Mutating a minibinder against an archaeal KH domain protein

A phenylalanine, second to last in the target sequence, offered the largest hydrophobic side chain in a site that also held valines, leucines, a histidine and several charged residues. The target was a KH domain-containing protein from unclassified Candidatus Micrarchaeota, and the binder was a helical miniprotein of 65 residues. All structures and binding effects described here were predicted by computation, and none was measured.

Target sequence: MQTPVCELCAATNYLCSGCQAKLADGRITELDVQVAHLLSKYKEKFALQKVQFDRALDLGRMAIILTSSDVSHLVGRGGKTAQALSKELGKRVRVVHSTTDSRALLEQILLPVKPTGVNTVFTQKGKQLKVRISRNDVVHLPTDLDSINRVLHSLLGDNAVLVFE

Starting binder sequence: NEEEREEEIRRLREMAKLLIYIMNKAKKLYRKSERESKKEYYAEKYEMFKEQYEEVLRRIEELEQ

A model of the two together, with the target as the first chain:
């Protein structure tokens, strides 16, 4: 099992100086540490030895857990692993395969809502991405608009914008 | 600066209008739903966006002081 936190730190929930430095400079987050610990806690019970946990995204009422291993290894039979994580985190859990494609990741985050389009606009402030969402679909967004905007800016840049049309 | 404050207020007012639209849509879909699971889904959506709407109103009040 691989996590962004070293094996001993995940198991003990006590960070060594190396992992503390990663947390301090933002290479890992508090949510990453919490998820790594929970995966270590449930490792034997849910047979998580082949799981590769890369990072977690905090979307307020939802957490996205990114994995480079088979998603089914982390979700578990009948979703039992994801359910256990959800209970411990107090968040709805969605497991997504890791990708460097920020647009593809955003589309996974927005499910079940599908953007009507993603447009590039060039402004005096630079490149801006407009993510267009139908007003008819907005009620189905999986979490609140502030959490989505925060992750949108993280993935696509500070001037990226949701447009509701 | 004053221009940035006015722009933020304008943005928040547009968000408030959108949130009211979403809340009304969730309420309408709640009333139309026959299954209890769908009613619970739309009730949860309503409460989530209501919490955000109340936060937006607070932020507008703070900026207008």
């Amino acid at each position: 099992m691989q996590t962004p936190v070293c094996e001993l730190c995940a198991a003990t929930n006590y960070l060594c100086s190396g992992c503390q430095a990663k947390l301090a400079d933002g290479r890992i987050t508090e949510l990453d540490v919490q998820v790594a610990h929970l995966l270590s806690k449930y490792k034997e019970k849910f047979a998580l030895q082949k799981v590769q946990f890369d990072r977690a995204l905090d979307l307020g009422r939802m957490a996205i857990i990114l994995t480079s291993s088979d998603v089914s290894h982390l979700v578990g039979r009948g979703g039992k692993t994801a359910q256990a994580l959800s209970k411990e985190l107090g968040k709805r859990v969605r497991v997504v395969h890791s990708t460097t494609d920020s647009r593809a990741l955003l589309e996974q985050i927005l499910l079940p809502v599908k953007p009507t389009g993603v447009n590039t606009v060039f402004t005096q402030k630079g490149k801006q991405l407009k993510v267009r969402i139908s007003r008819n679909d907005v009620v189905h967004l999986p979490t609140d608009l502030d959490s989505i905007n925060r992750v949108l800016h993280s993935l696509l840049g500070d001037n990226a914008v949701l447009v509701f049309e | 600066n004053e221009e940035e404050r006015e722009e933020e207020i304008r943005r928040l007012r547009e968000m408030a209008k959108l949130l009211i639209y979403i809340m009304n849509k969730a309420k309408k879909l709640y009333r139309k739903s026959e299954r209890e699971s769908k009613k619970e889904y739309y009730a949860e959506k309503y409460e989530m966006f209501k919490e955000q709407y109340e936060e937006v109103l607070r932020r507008i009040e703070e900026l207008e002081q």

At the outset, the binder's first helix lay against that phenylalanine, F164, and against target residues R135, N136, V138, V139 and L145. Its second helix met the target's R61 and much of the stretch from V139 to L145. Each variant carried one mutation in the binder and was compared with its parent, the best design up to that point.

The mutation E51F decreased predicted affinity. The glutamate, on the second helix, had formed a salt bridge with the target's R61, whereas phenylalanine only grazed that arginine. The ring apparently offered too little in exchange, and E51 was retained.

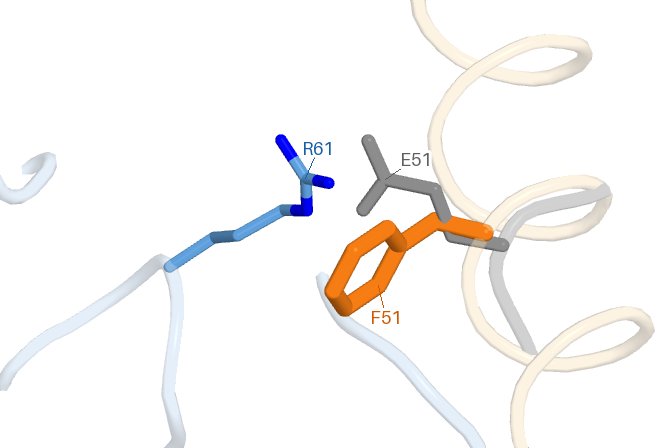
E51F is shown near target R61, with the old side chain in gray, the new one in orange and the target residue in blue. In every panel, a dashed line is a polar contact in that particular model; only those that persist from model to model count as bonds in the text.

The F49W variant was expected to be a stronger binder. Phenylalanine at this second-helix position had rested against the target's V139 alone. Tryptophan also reached target residues V138, L141, D144 and L145, and it hydrogen-bonded to the backbone of V139. Its broader ring and its NH donor probably outweighed the accompanying loss of packing between binder L19 and target L145. This variant became the parent.

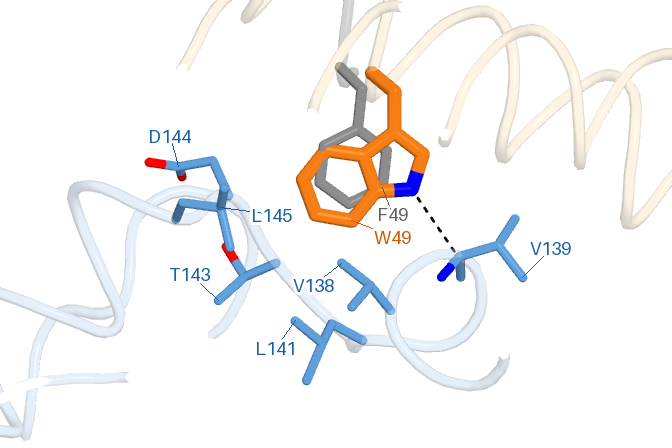
F49W is shown with target V138, V139, L141, T143, D144 and L145.

On the first helix, L19W was expected to reduce affinity. The new tryptophan packed against the target's L145, which leucine had only brushed, and binder K25 gained a hydrogen bond to the backbone of target N136. However, binder W49 lost its packing with target D144 and L145, as did binder Y21 with target R135. The added bulk seemed to disturb more useful contacts than it made.

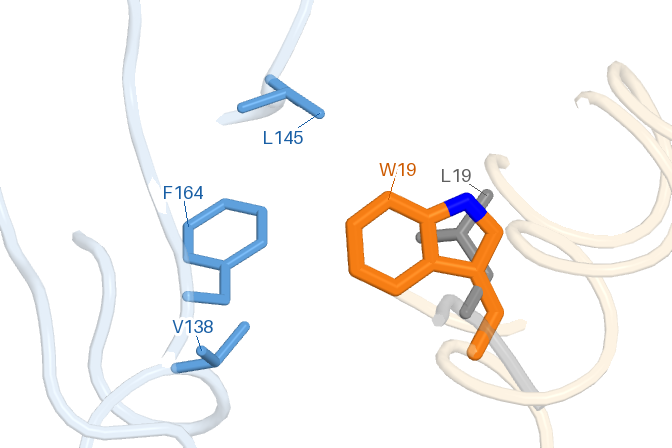
L19W is shown with target V138, L145 and F164.

With L18S, predicted affinity decreased sharply. This first-helix leucine had lain against the target's F164, a ring that the small, polar serine scarcely reached. Binder R11 gained a salt bridge with target D146, and binder M15 settled against target L145 and D146, but these additions apparently could not replace the hydrophobic cover on F164.

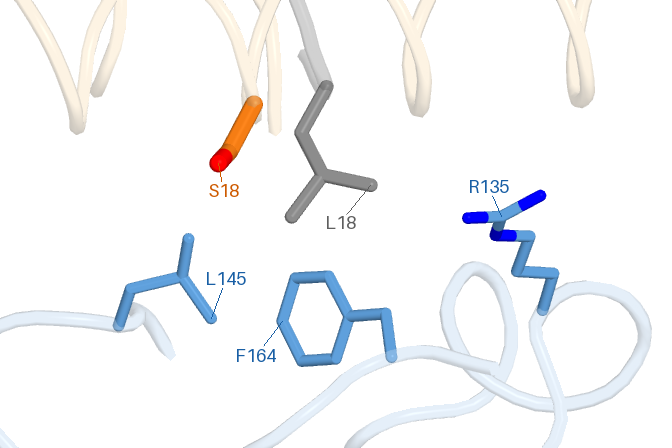
L18S is shown with target R135, L145 and F164.

The L29T variant was expected to be a much weaker binder. Leucine, late in the first helix, had made only glancing contact with the target's V139, and threonine made no consistent contact. So small a difference did not explain so large an effect, although threonine's lower helix propensity may have contributed.

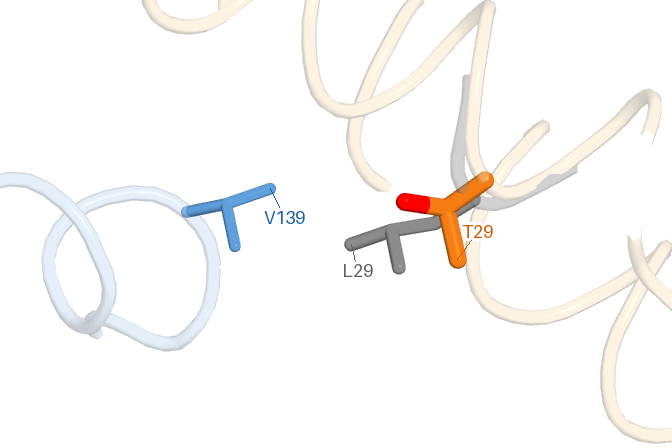
L29T is shown near target V139.

On the second helix, M48I was expected to reduce affinity greatly. Methionine had spanned the target's R61 and T143, while isoleucine met only R61. Both side chains are hydrophobic, so the difference probably lay in shape: flexible methionine can extend where the shorter, branched isoleucine cannot.

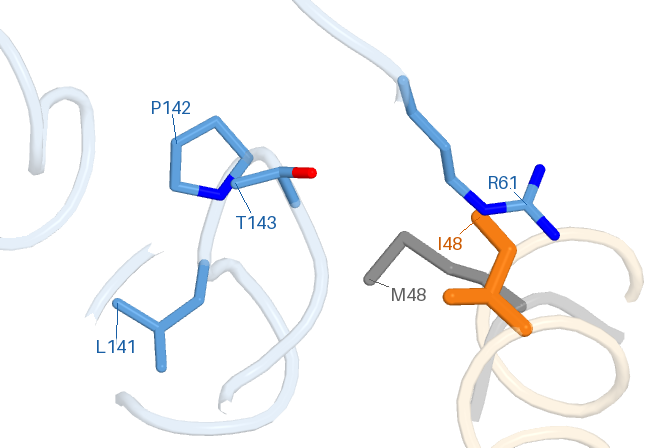
M48I is shown with target R61, L141, P142 and T143.

Q52R caused a large decrease in predicted affinity. The second-helix glutamine had nestled against the target's D144 and L145 and hydrogen-bonded to the L145 backbone. Arginine formed salt bridges with target D144 and D146 but gave up both interactions with L145. Close fit to this loop seemed to matter more than matching its negative charge.

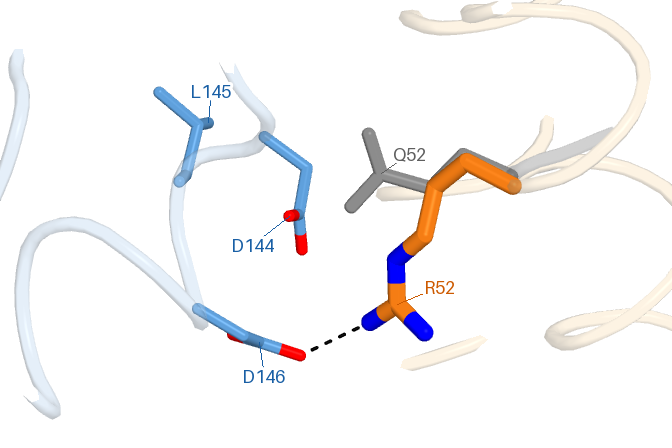
Q52R is shown with target D144, L145 and D146.

K45L was expected to yield a far weaker binder. From the second helix, lysine had stretched along the target's V139 and H140 and donated a hydrogen bond to the backbone of L141. Leucine, shorter and lacking a side-chain donor, hardly touched these residues, and the hydrogen bond between binder Y41 and target H140 also disappeared. Lysine probably served through both its hydrocarbon stem and its amino tip.

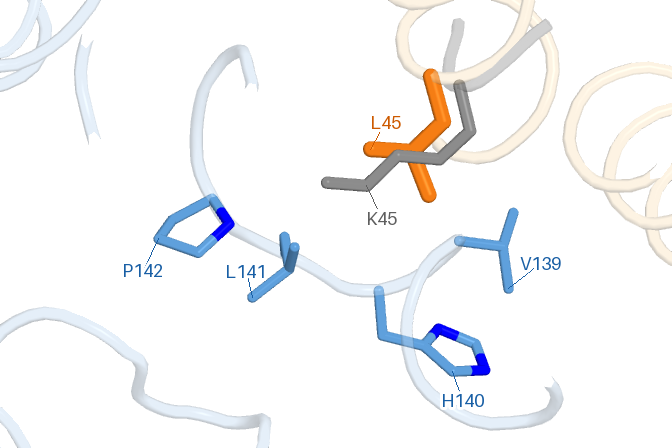
K45L is shown with target V139, H140, L141 and P142.

With I22T, predicted affinity increased. Threonine sat against the target's V138 and V139 just as the first-helix isoleucine had, so the contacts did not account for the gain. A smaller side chain may have fitted more easily on a surface shared with binder W49. The variant, now carrying I22T/F49W, became the parent.

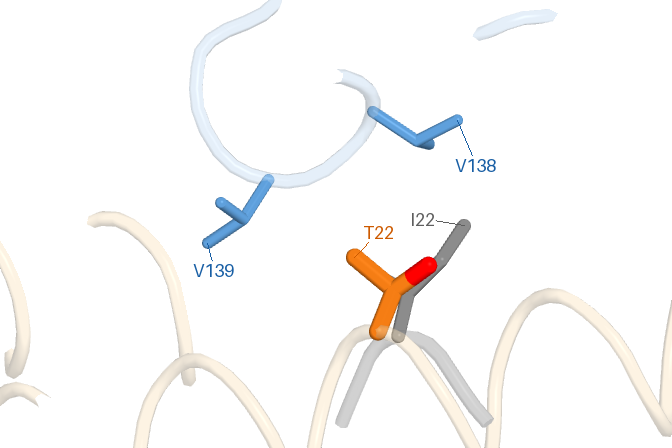
I22T is shown with target V138 and V139.

K25L left predicted affinity essentially unchanged. The first-helix lysine had hydrogen-bonded to the target's N136 and leaned on both N136 and V139, whereas leucine kept only the packing with N136. The lost interactions appeared to contribute little on balance, but without a gain the mutation was not carried forward.

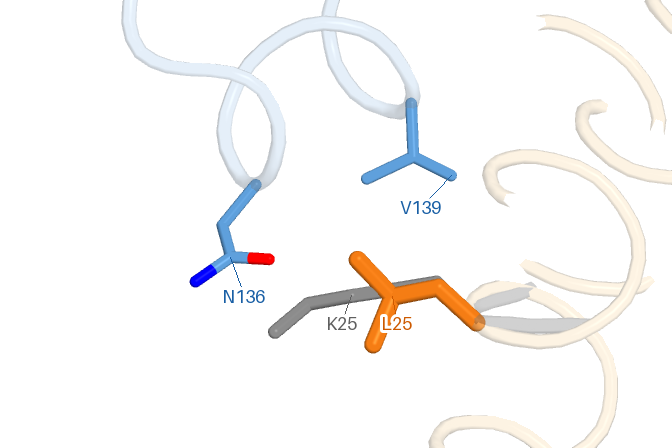
K25L is shown with target N136 and V139.

The Q52E variant was expected to bind about as well as the parent, which stayed in place. Glutamate, similar in shape to glutamine, preserved the packing with target D144 and L145 and the hydrogen bond to the L145 backbone. It added a bond to the backbone of target D146, perhaps offset by repulsion from nearby D144. Together with Q52R, this suggested that holding L145 was the position's main role.

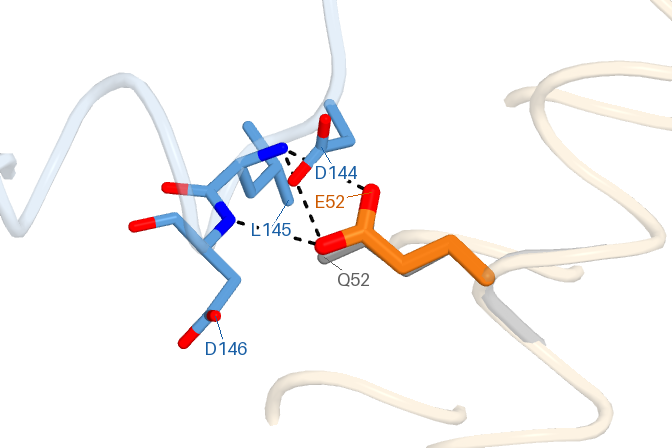
Q52E is shown with target D144, L145 and D146.

E51K had little effect on predicted affinity and was not adopted. Lysine made no lasting contact with the target, but binder E44 took over the salt bridge to target R61. No such replacement had appeared with E51F, which may explain why the two mutations fared differently.

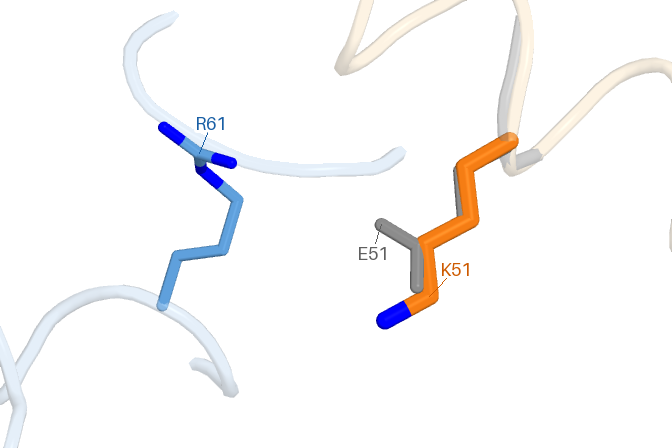
E51K is shown near target R61.

Introducing L19F decreased predicted affinity. Phenylalanine packed against the target's L145 more fully than leucine had, but binder Q52 lost both its packing and its hydrogen bond there, and binder W49 parted from target D144. As with L19W, an aromatic ring seemed to gain its contact at the expense of the second helix.

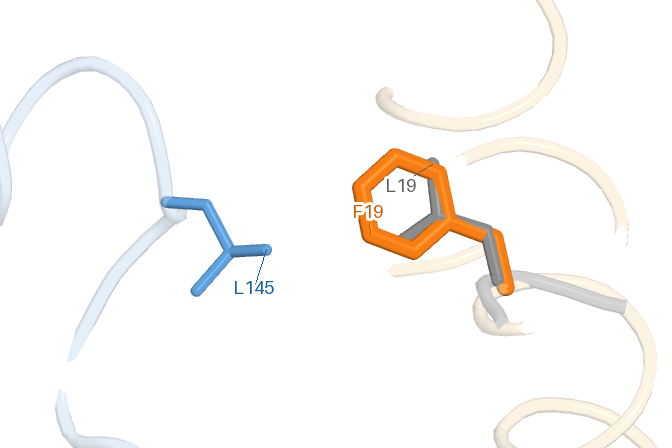
L19F is shown near target L145.

With K25N, predicted affinity stayed about level, and the parent was kept. Asparagine replaced lysine's contacts with target N136 and V139 by a hydrogen bond to the N136 backbone. The tolerance of both leucine and asparagine implied that this position did not depend on a positive charge.

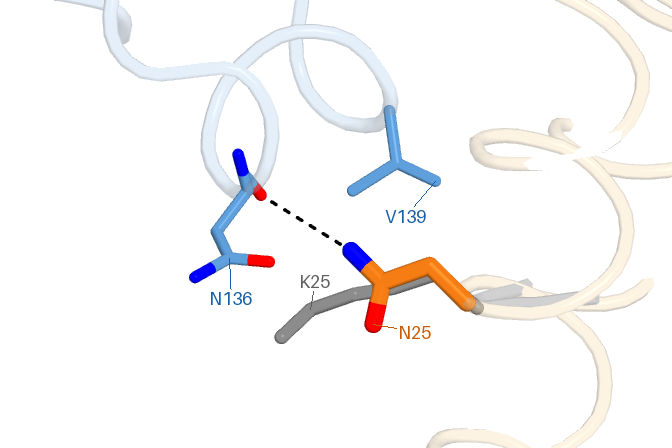
K25N is shown with target N136 and V139.

Y21W was expected neither to enhance nor to reduce affinity appreciably. The first-helix tyrosine had rested on the target's R135 and hydrogen-bonded to N136, while tryptophan packed against both without that bond. The exchange appeared roughly even, and tyrosine remained.

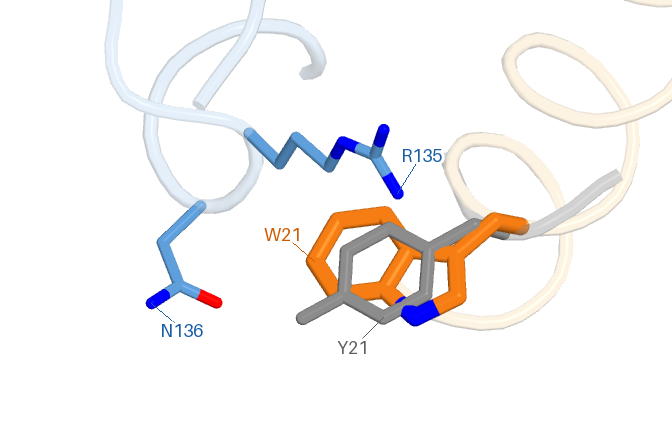
Y21W is shown with target R135 and N136.

The Y42F variant roughly matched the parent in predicted affinity and did not replace it. Either ring, projecting from the second helix, lay against the target's H140, suggesting that the tyrosine hydroxyl added little.

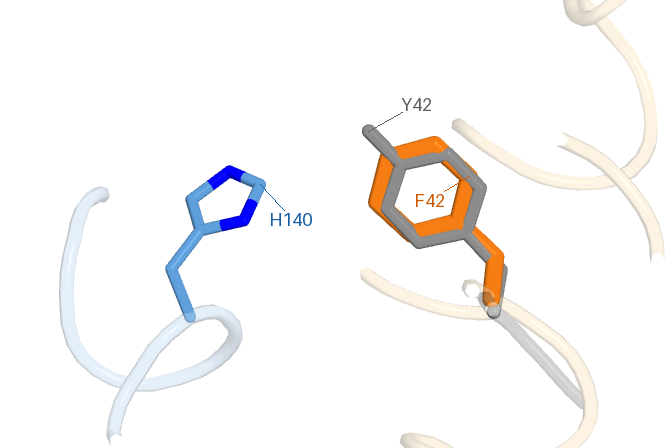
Y42F is shown near target H140.

W49Y was expected to reduce affinity severely. Tyrosine still met the target's V138 and V139, with a backbone hydrogen bond to V138 in place of V139, but it no longer packed against L141, D144 or L145. Binder K25 also lost its hold on target N136, and binder Y41 its hydrogen bond to target H140. New contacts from binder L29 and K45 to target V139, and from binder M48 to target D144, did not compensate. A single ring seemed too small for this surface, even with a donor attached.

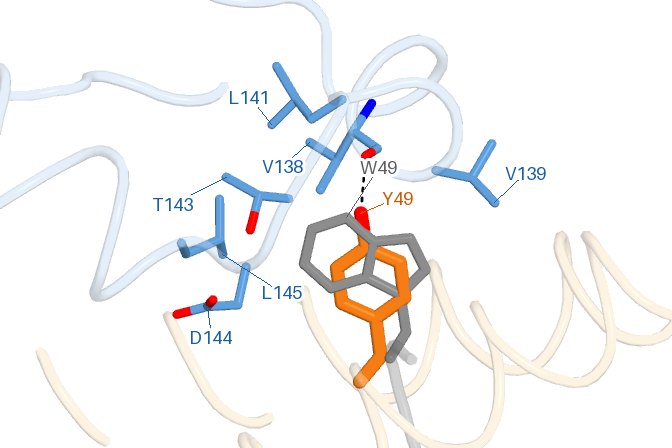
W49Y is shown with target V138, V139, L141, T143, D144 and L145.

The best design overall was I22T/F49W. It was expected to be a stronger binder than the starting design, and its interface was modelled with confidence.

Final binder sequence: NEEEREEEIRRLREMAKLLIYTMNKAKKLYRKSERESKKEYYAEKYEMWKEQYEEVLRRIEELEQ

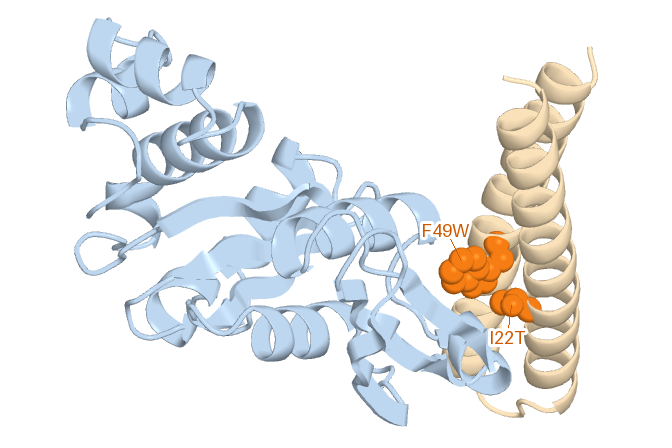
The final complex is shown with the target in pale blue, the binder in pale orange and the side chains changed by I22T/F49W as orange spheres.

Taken together, the predictions favored a binder that covered the target from V138 to L145 while hydrogen-bonding to its backbone. On the binder's second helix, that meant tryptophan at 49, lysine at 45, glutamine or glutamate at 52, and a flexible methionine at 48, with an acidic side chain within reach of target R61. On the first helix, they favored leucine at 18 against target F164, threonine over isoleucine at 22, and leucine at 29 for reasons the contacts left unclear. Binder positions 21 and 42 each accepted another aromatic residue, and 25 accepted polar and nonpolar replacements. The predictions disfavored aromatic rings at 19 or 51, a smaller ring at 49, the shorter side chains tried at 18, 45 and 48, and an arginine at 52 that traded contact with target L145 for salt bridges.